# Substitutions at the interface of a thioredoxin minibinder

The target is thioredoxin from Bacteroidota.

Target sequence: MKVQELTKTEFLKKVANYEASPNKWVYKGDKPCIVDFYATWCGPCKMVAPILEELAEEYAGKIDIYKVDTEKEEGLAASFGIRSIPSLLFCPMNGQPQMAKGAMGKADFKKAINEVLLKKE

Starting binder sequence: DPEAERQRRLAPVALRLAREYLEERGEADGVTYTVAFEPEGVFRVRARNPRGEVTPAYFSVDELEAAQ

All structures and outcomes described here are computed from models of the binding interface, not measured.

## The binder's third strand and its neighbours

The mutant E38R/A57E/Y58T ranks worse than the starting design, which remains the template, the best design so far and the basis for new mutants. In the template, binder Glu38 lies near target Glu74, and binder Ala57 rests against target Arg83. Binder Tyr58 reaches target Thr70, Glu74, Ala77, Ala78 and Ile82. Threonine could cover little of that surface, but the mutant has no reliable pose and no single substitution can be blamed.

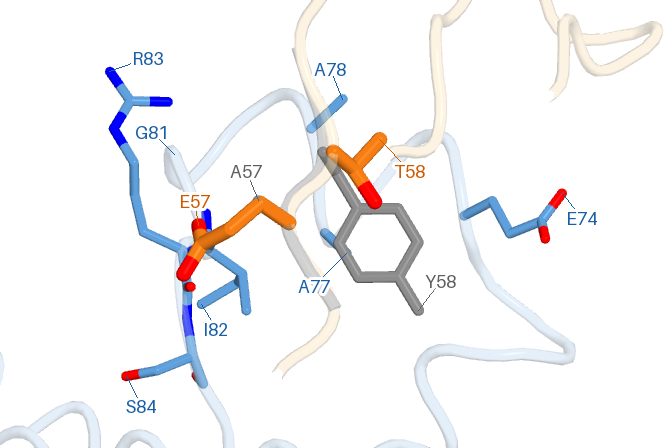
Y58T and A57E are overlaid on the template's pose near target Glu74, Ile82 and Arg83, with old side chains gray, new ones orange and target residues blue. In every panel, a dashed line is a polar contact in that particular model; the description keeps to bonds found in a majority of the models.

R46K/Y58D/S60N is predicted to weaken binding. Binder Arg46, on the second strand, originally forms a salt bridge with target Glu71, while binder Ser60 grazes target Ala78. Lysine keeps the charge at position 46, but aspartate at 58 would bring a negative charge toward target Glu74. That repulsion is only a possibility, since the new contacts are uncertain.

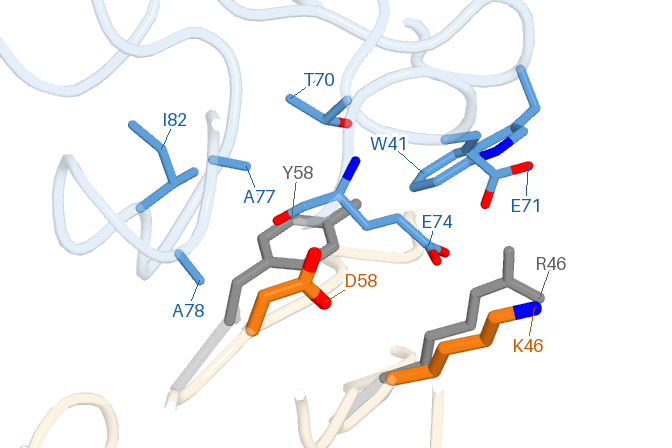
Y58D and R46K are laid onto the template's pose beside target Glu71, Glu74 and Ile82.

F59I is computed to be unfavorable. Binder Phe59 lies against target Arg83, and with isoleucine the binder cannot be placed with confidence. A flat aromatic ring may offer arginine a better surface than a branched aliphatic group does.

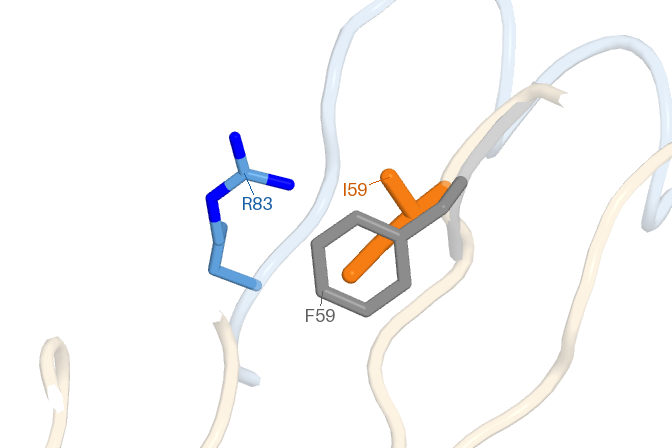
F59I is shown on the template's pose next to target Arg83.

Predicted affinity is lower for V54F/P56F/Y58Q. In the template, binder Val54 and Pro56 both touch target Trp41, and the proline also meets target Ile85. Two phenylalanines might crowd this patch, while glutamine removes the ring at 58. No dependable structure emerges to distinguish these explanations.

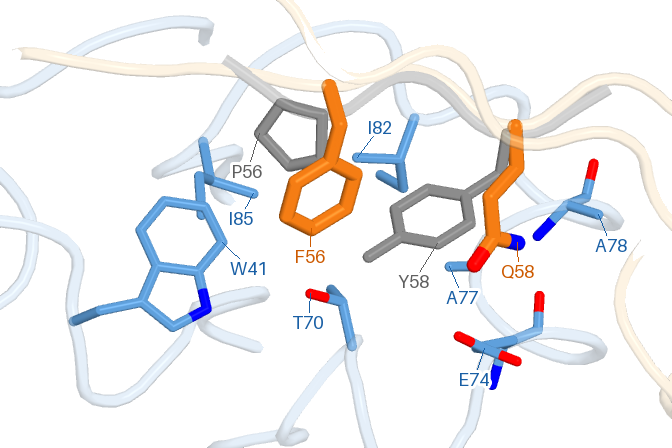
Y58Q and P56F are superimposed on the template's pose near target Trp41, Ile82 and Ile85.

## Binder loops facing the target helix

A4L/E40V/S60T is predicted to improve binding and becomes the template. Binder Thr60 sits against target Ala78, which serine only brushed. Binder Val40 lightly touches target Glu74 and Gly75, where glutamate had no lasting contact, and nearby binder Val42 gains contact with Glu74. Position 4, in the binder's first helix, makes no consistent contact before or after. An extra methyl group and one less negative charge near Glu74 could both help, though their effects are not separated here.

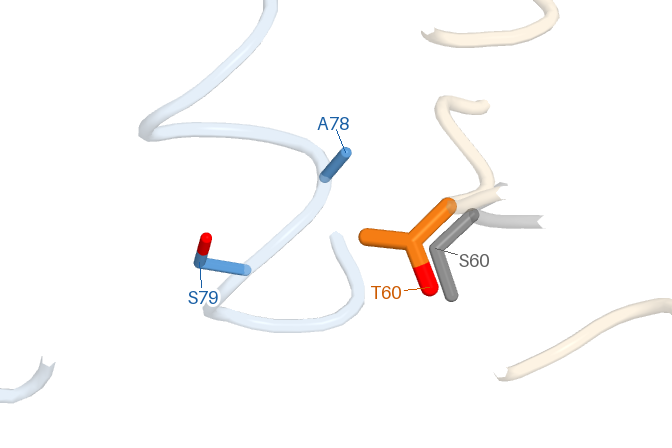
S60T is shown beside target Ala78 and Ser79.

## Around target Arg83, Ser84 and Trp41

E63D ranks far worse than this template. Binder Glu63, in the second helix, forms a salt bridge with target Arg83, whereas the mutant has no well-defined binding mode. Aspartate carries the same charge but is one methylene shorter, which suggests that reach matters here.

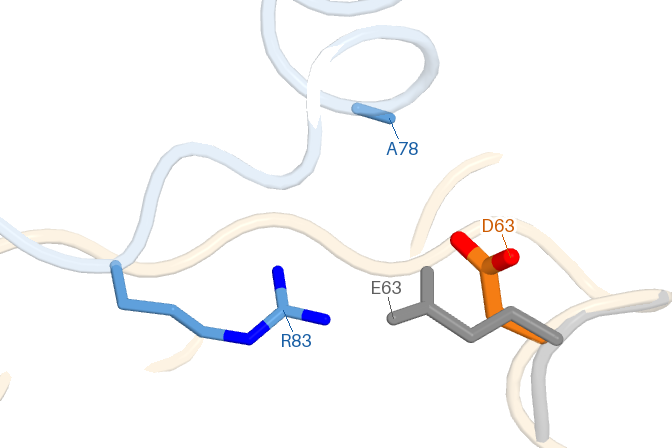
E63D is overlaid on the template's pose with target Ala78 and Arg83.

A57Y is predicted to impair binding severely. The methyl group of binder Ala57 fits against target Arg83, and tyrosine leaves the binder's placement uncertain. There is probably too little room for a large ring.

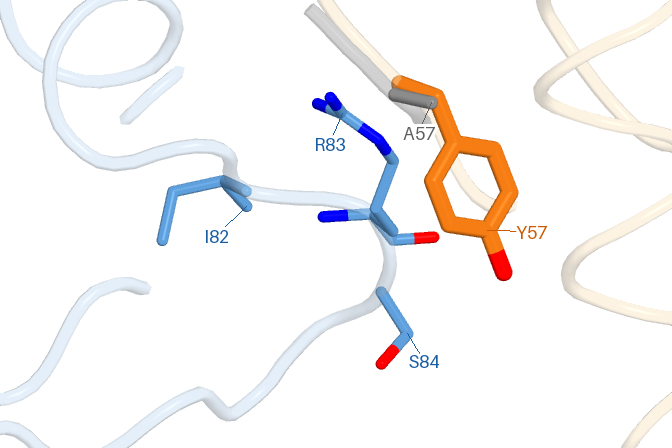
A57Y is laid onto the template's pose beside target Ile82, Arg83 and Ser84.

T32E/V40E/P56A is computed to be favorable, and all three substitutions enter the template. Binder Ala56 keeps the proline's contact with target Trp41, gives up the one with Ile85, and gains a backbone-to-backbone hydrogen bond with target Ser84. Binder Thr55 now hydrogen-bonds to the backbone of target Ile85, and binder Arg44 forms a salt bridge with target Glu71. Binder position 32 has no stable contact either way, and Glu40 loses the valine's light touch.

Unlike proline, alanine has a backbone NH and readily adopts a strand conformation. This makes P56A a plausible source of the gain, although it is not tested alone.

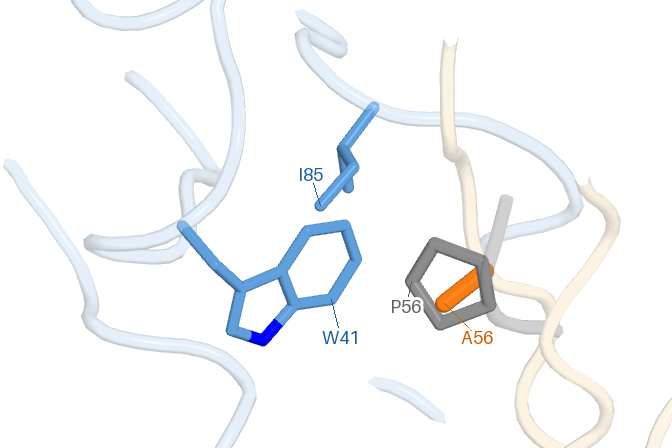
P56A is shown with target Trp41 and Ile85.

With A57L, predicted affinity is far lower. The contact between binder Ala57 and target Arg83 gives way to an unresolved interface. Since both leucine and tyrosine fare badly, the likely problem is bulk, whether aromatic or aliphatic.

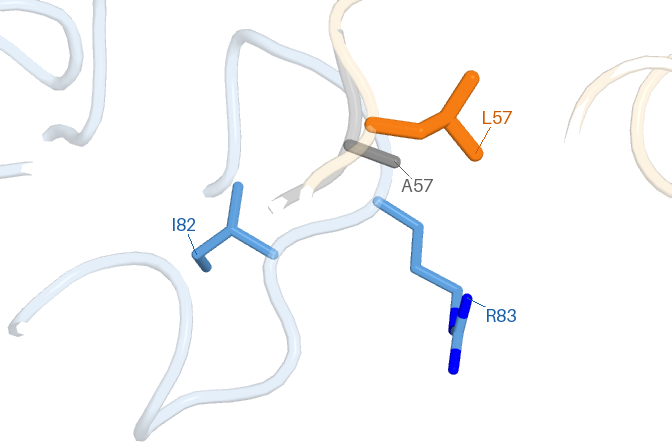
A57L is shown next to target Ile82 and Arg83.

## The acidic patch at target Glu71 and Glu74

R46V is predicted to weaken binding greatly. Valine has neither the charge nor the length to reproduce the salt bridge from binder Arg46 to target Glu71. Losing that pairing is the simplest explanation, although the mutant's own contacts cannot be established.

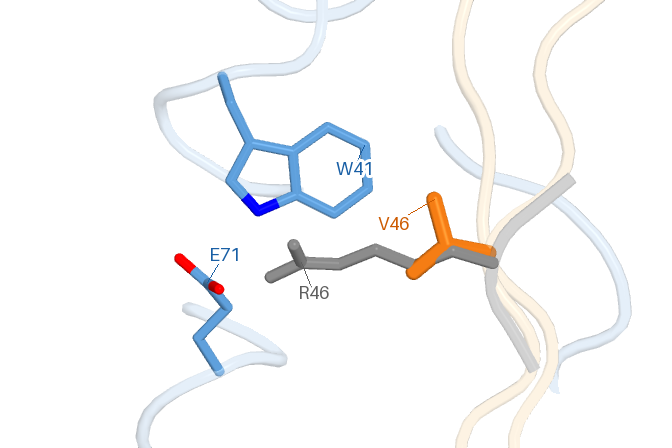
R46V is shown near target Trp41 and Glu71.

R25E/E38D/R46L is computed to be strongly unfavorable. In the template, binder Arg25 only skims target Lys101, and binder Glu38 sits near the like charge of target Glu74. Aspartate retains that negative charge, while leucine at 46 cannot pair with target Glu71. The result resembles that of R46V, but the pose is unreliable and the other substitutions may contribute.

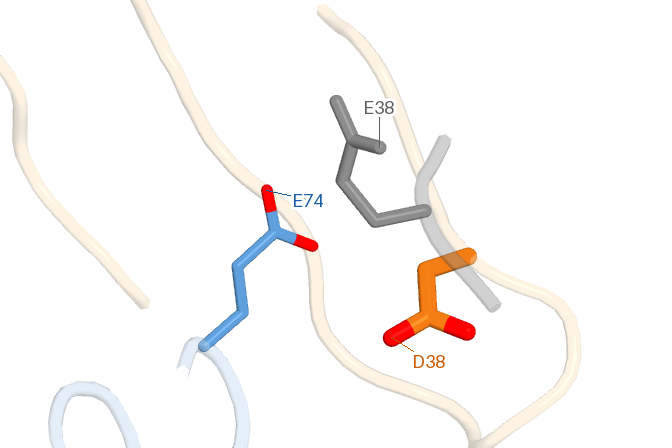
E38D is shown beside target Glu74.

R44H/A56D/E63Q ranks far worse. It replaces the binder's Arg44 and Glu63, salt-bridge partners of target Glu71 and Arg83 respectively, with largely neutral residues. It also puts a carboxylate where alanine meets target Trp41. Any of these changes could explain why no convincing complex is predicted.

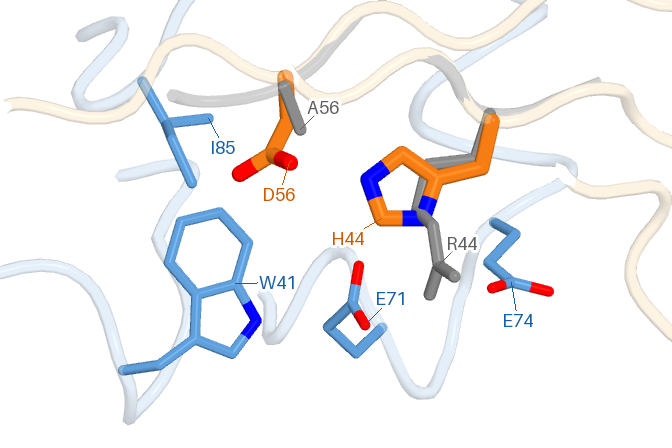
A56D and R44H are overlaid on the template's pose near target Trp41, Glu71 and Glu74.

E38R is predicted to strengthen binding greatly and is carried forward. Binder residue 38, on the first strand, still lies against target Glu74, but a salt bridge replaces the meeting of two negative charges. Turning repulsion into attraction probably accounts for the gain. The same substitution appeared in E38R/A57E/Y58T on the starting template, where its companions may have masked its value.

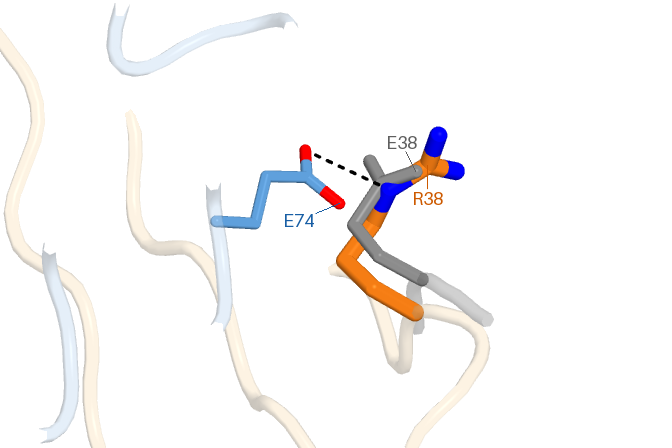
E38R is shown with target Glu74.

## Across the target's helix and adjoining loop

Predicted affinity is much lower for Y21Q/R38N/Y58S. In the template, binder Tyr21 contacts target Arg83, Ser84 and Lys101 and hydrogen-bonds to Ser84. The mutant removes this ring, the charge at binder position 38, and the Tyr58 side chain, which here hydrogen-bonds to target Thr70 and Glu71. It has no trustworthy pose, and the cost cannot be divided among the three changes.

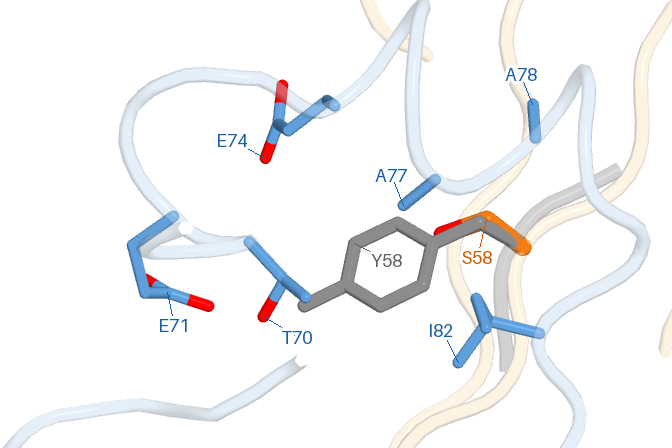
Y58S is laid onto the template's pose among target Thr70, Glu71, Glu74 and Ile82.

T55H is computed to be highly unfavorable. Binder Thr55 hydrogen-bonds to the backbone of target Ile85, whereas histidine makes only glancing contact with target Trp41. Other interactions disappear too: binder Ala56 loses its backbone bond to target Ser84, binder Arg44 its salt bridge to target Glu71, and binder Tyr21 its contact with target Lys101. Threonine, small and well suited to strands, may hold this segment in the alignment that the wider interface needs.

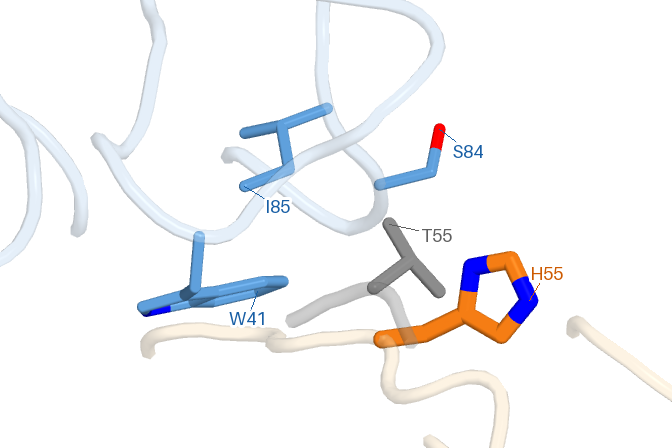
T55H is shown with target Trp41, Ser84 and Ile85.

E40V ranks better and joins the template. In this binder loop, Glu40 only grazes target Gly75, while valine settles against target Glu74. The gain comes even though binder Tyr58 loses its hydrogen bond to target Glu71. A small nonpolar residue probably suits this acidic neighbourhood better than another carboxylate. The earlier T32E/V40E/P56A may therefore have improved despite its return to glutamate.

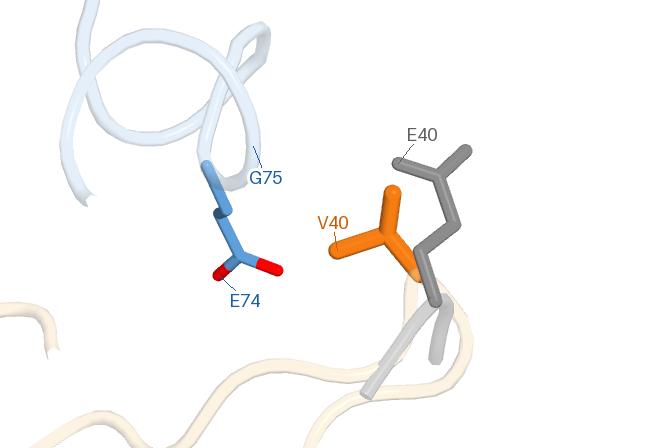
E40V is shown beside target Glu74 and Gly75.

R38Y/T55V/A56Y is predicted to impair binding sharply. Tyrosine at binder position 38 cannot keep the salt bridge to target Glu74, valine at 55 lacks threonine's hydroxyl, and tyrosine at 56 adds bulk beside target Trp41. Each is a plausible liability, but the modelled complex is too uncertain to show which matters most.

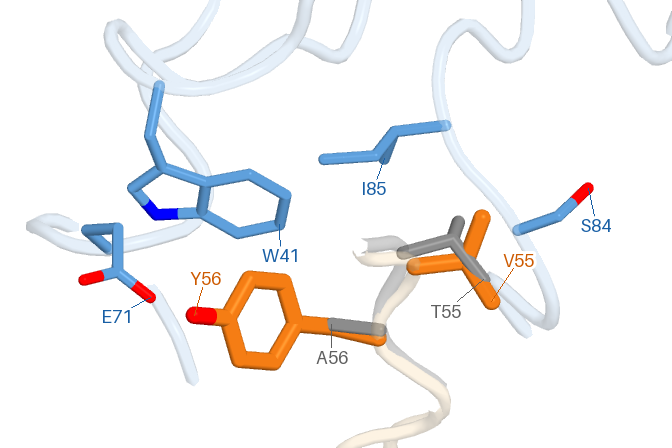
A56Y and T55V are superimposed on the template's pose near target Trp41, Ser84 and Ile85.

R25Y/A57W/F59N ranks far worse. Binder Arg25 has only marginal contact with target Lys101, while binder Ala57 and Phe59 both lie against target Arg83. The mutant's contacts are unresolved, but enlarging residue 57 and removing the ring at 59 both echo single substitutions that were computed to be unfavorable.

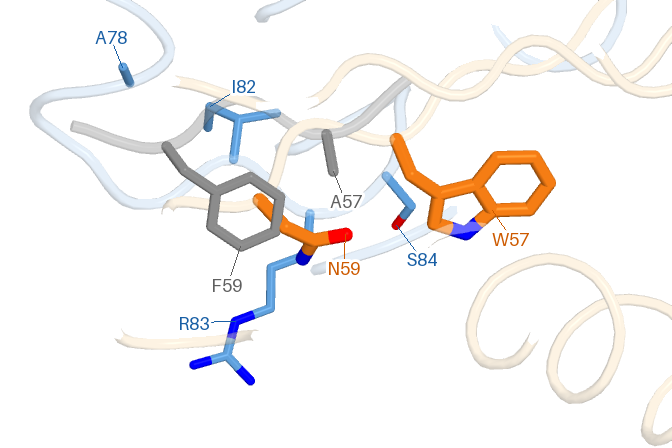
A57W and F59N are shown around target Ile82, Arg83 and Ser84.

Y58L is predicted to weaken binding substantially. Binder Leu58 preserves the backbone hydrogen bonds to target Ile82 and Arg83 and still touches target Glu74, Ala77 and Ala78. However, it loses the tyrosine's packing against target Thr70 and Ile82. The backbone bonds thus appear insufficient without a longer, aromatic side chain to span the site.

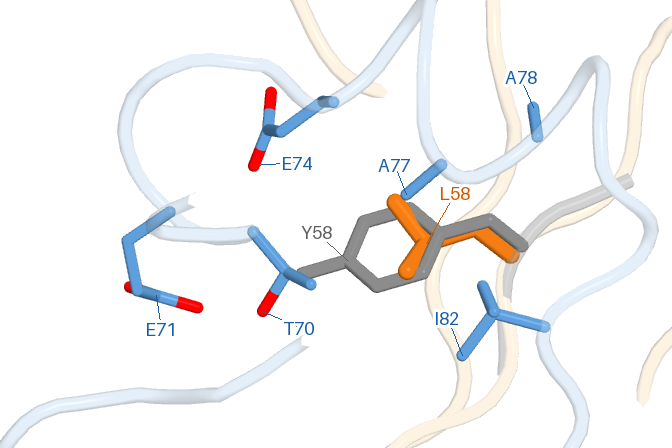
Y58L is shown among target Thr70, Glu74, Ala77, Ala78 and Ile82.

## The interface as a whole

The best design carries A4L/T32E/E38R/E40V/P56A/S60T. It ranks far better than the starting design, and its interface is predicted with confidence.

Final binder sequence: DPELERQRRLAPVALRLAREYLEERGEADGVEYTVAFRPVGVFRVRARNPRGEVTAAYFTVDELEAAQ

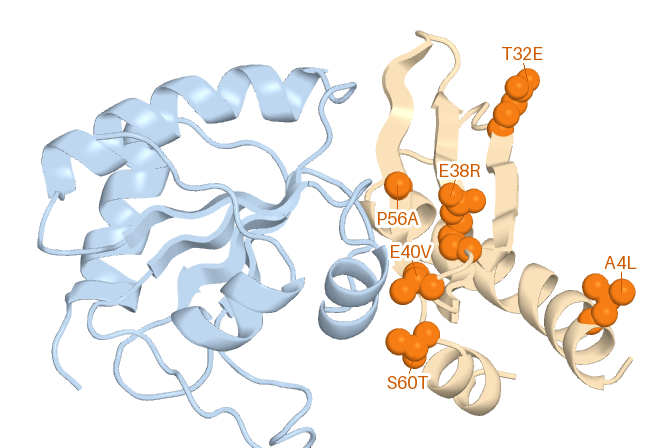
The whole final complex is shown with the target pale blue, the binder pale orange and side chains that differ from the start as orange spheres.

The predictions favor a binder strand that lies closely along the target loop from Ile82 to Ile85. On the binder, this means threonine at 55 for its hydrogen bond, a small residue at 57, and tyrosine at 58 to reach across to the target helix. Alanine at 56 allows backbone pairing with target Ser84, though its support comes from a combined mutant. Around target Arg83, the models prefer an aromatic ring at binder position 59 and the full length of glutamate at 63. Binder Tyr21 also lines this region but is never varied alone.

Opposite target Glu71 and Glu74, the predictions favor positive charge, most clearly arginine at binder positions 38 and 46, with Arg44 also pairing with Glu74 in the final model. Valine is preferred to glutamate at binder position 40, and Thr60 may help cover target Ala78. Binder Leu4 and Glu32 are carried along without evidence of individual benefit.

The changes to avoid, according to these predictions, are bulk at binder position 57, histidine at 55, loss of the rings at 58 and 59, a shorter acid at 63, loss of the charge at 46, and negative charge facing target Glu74.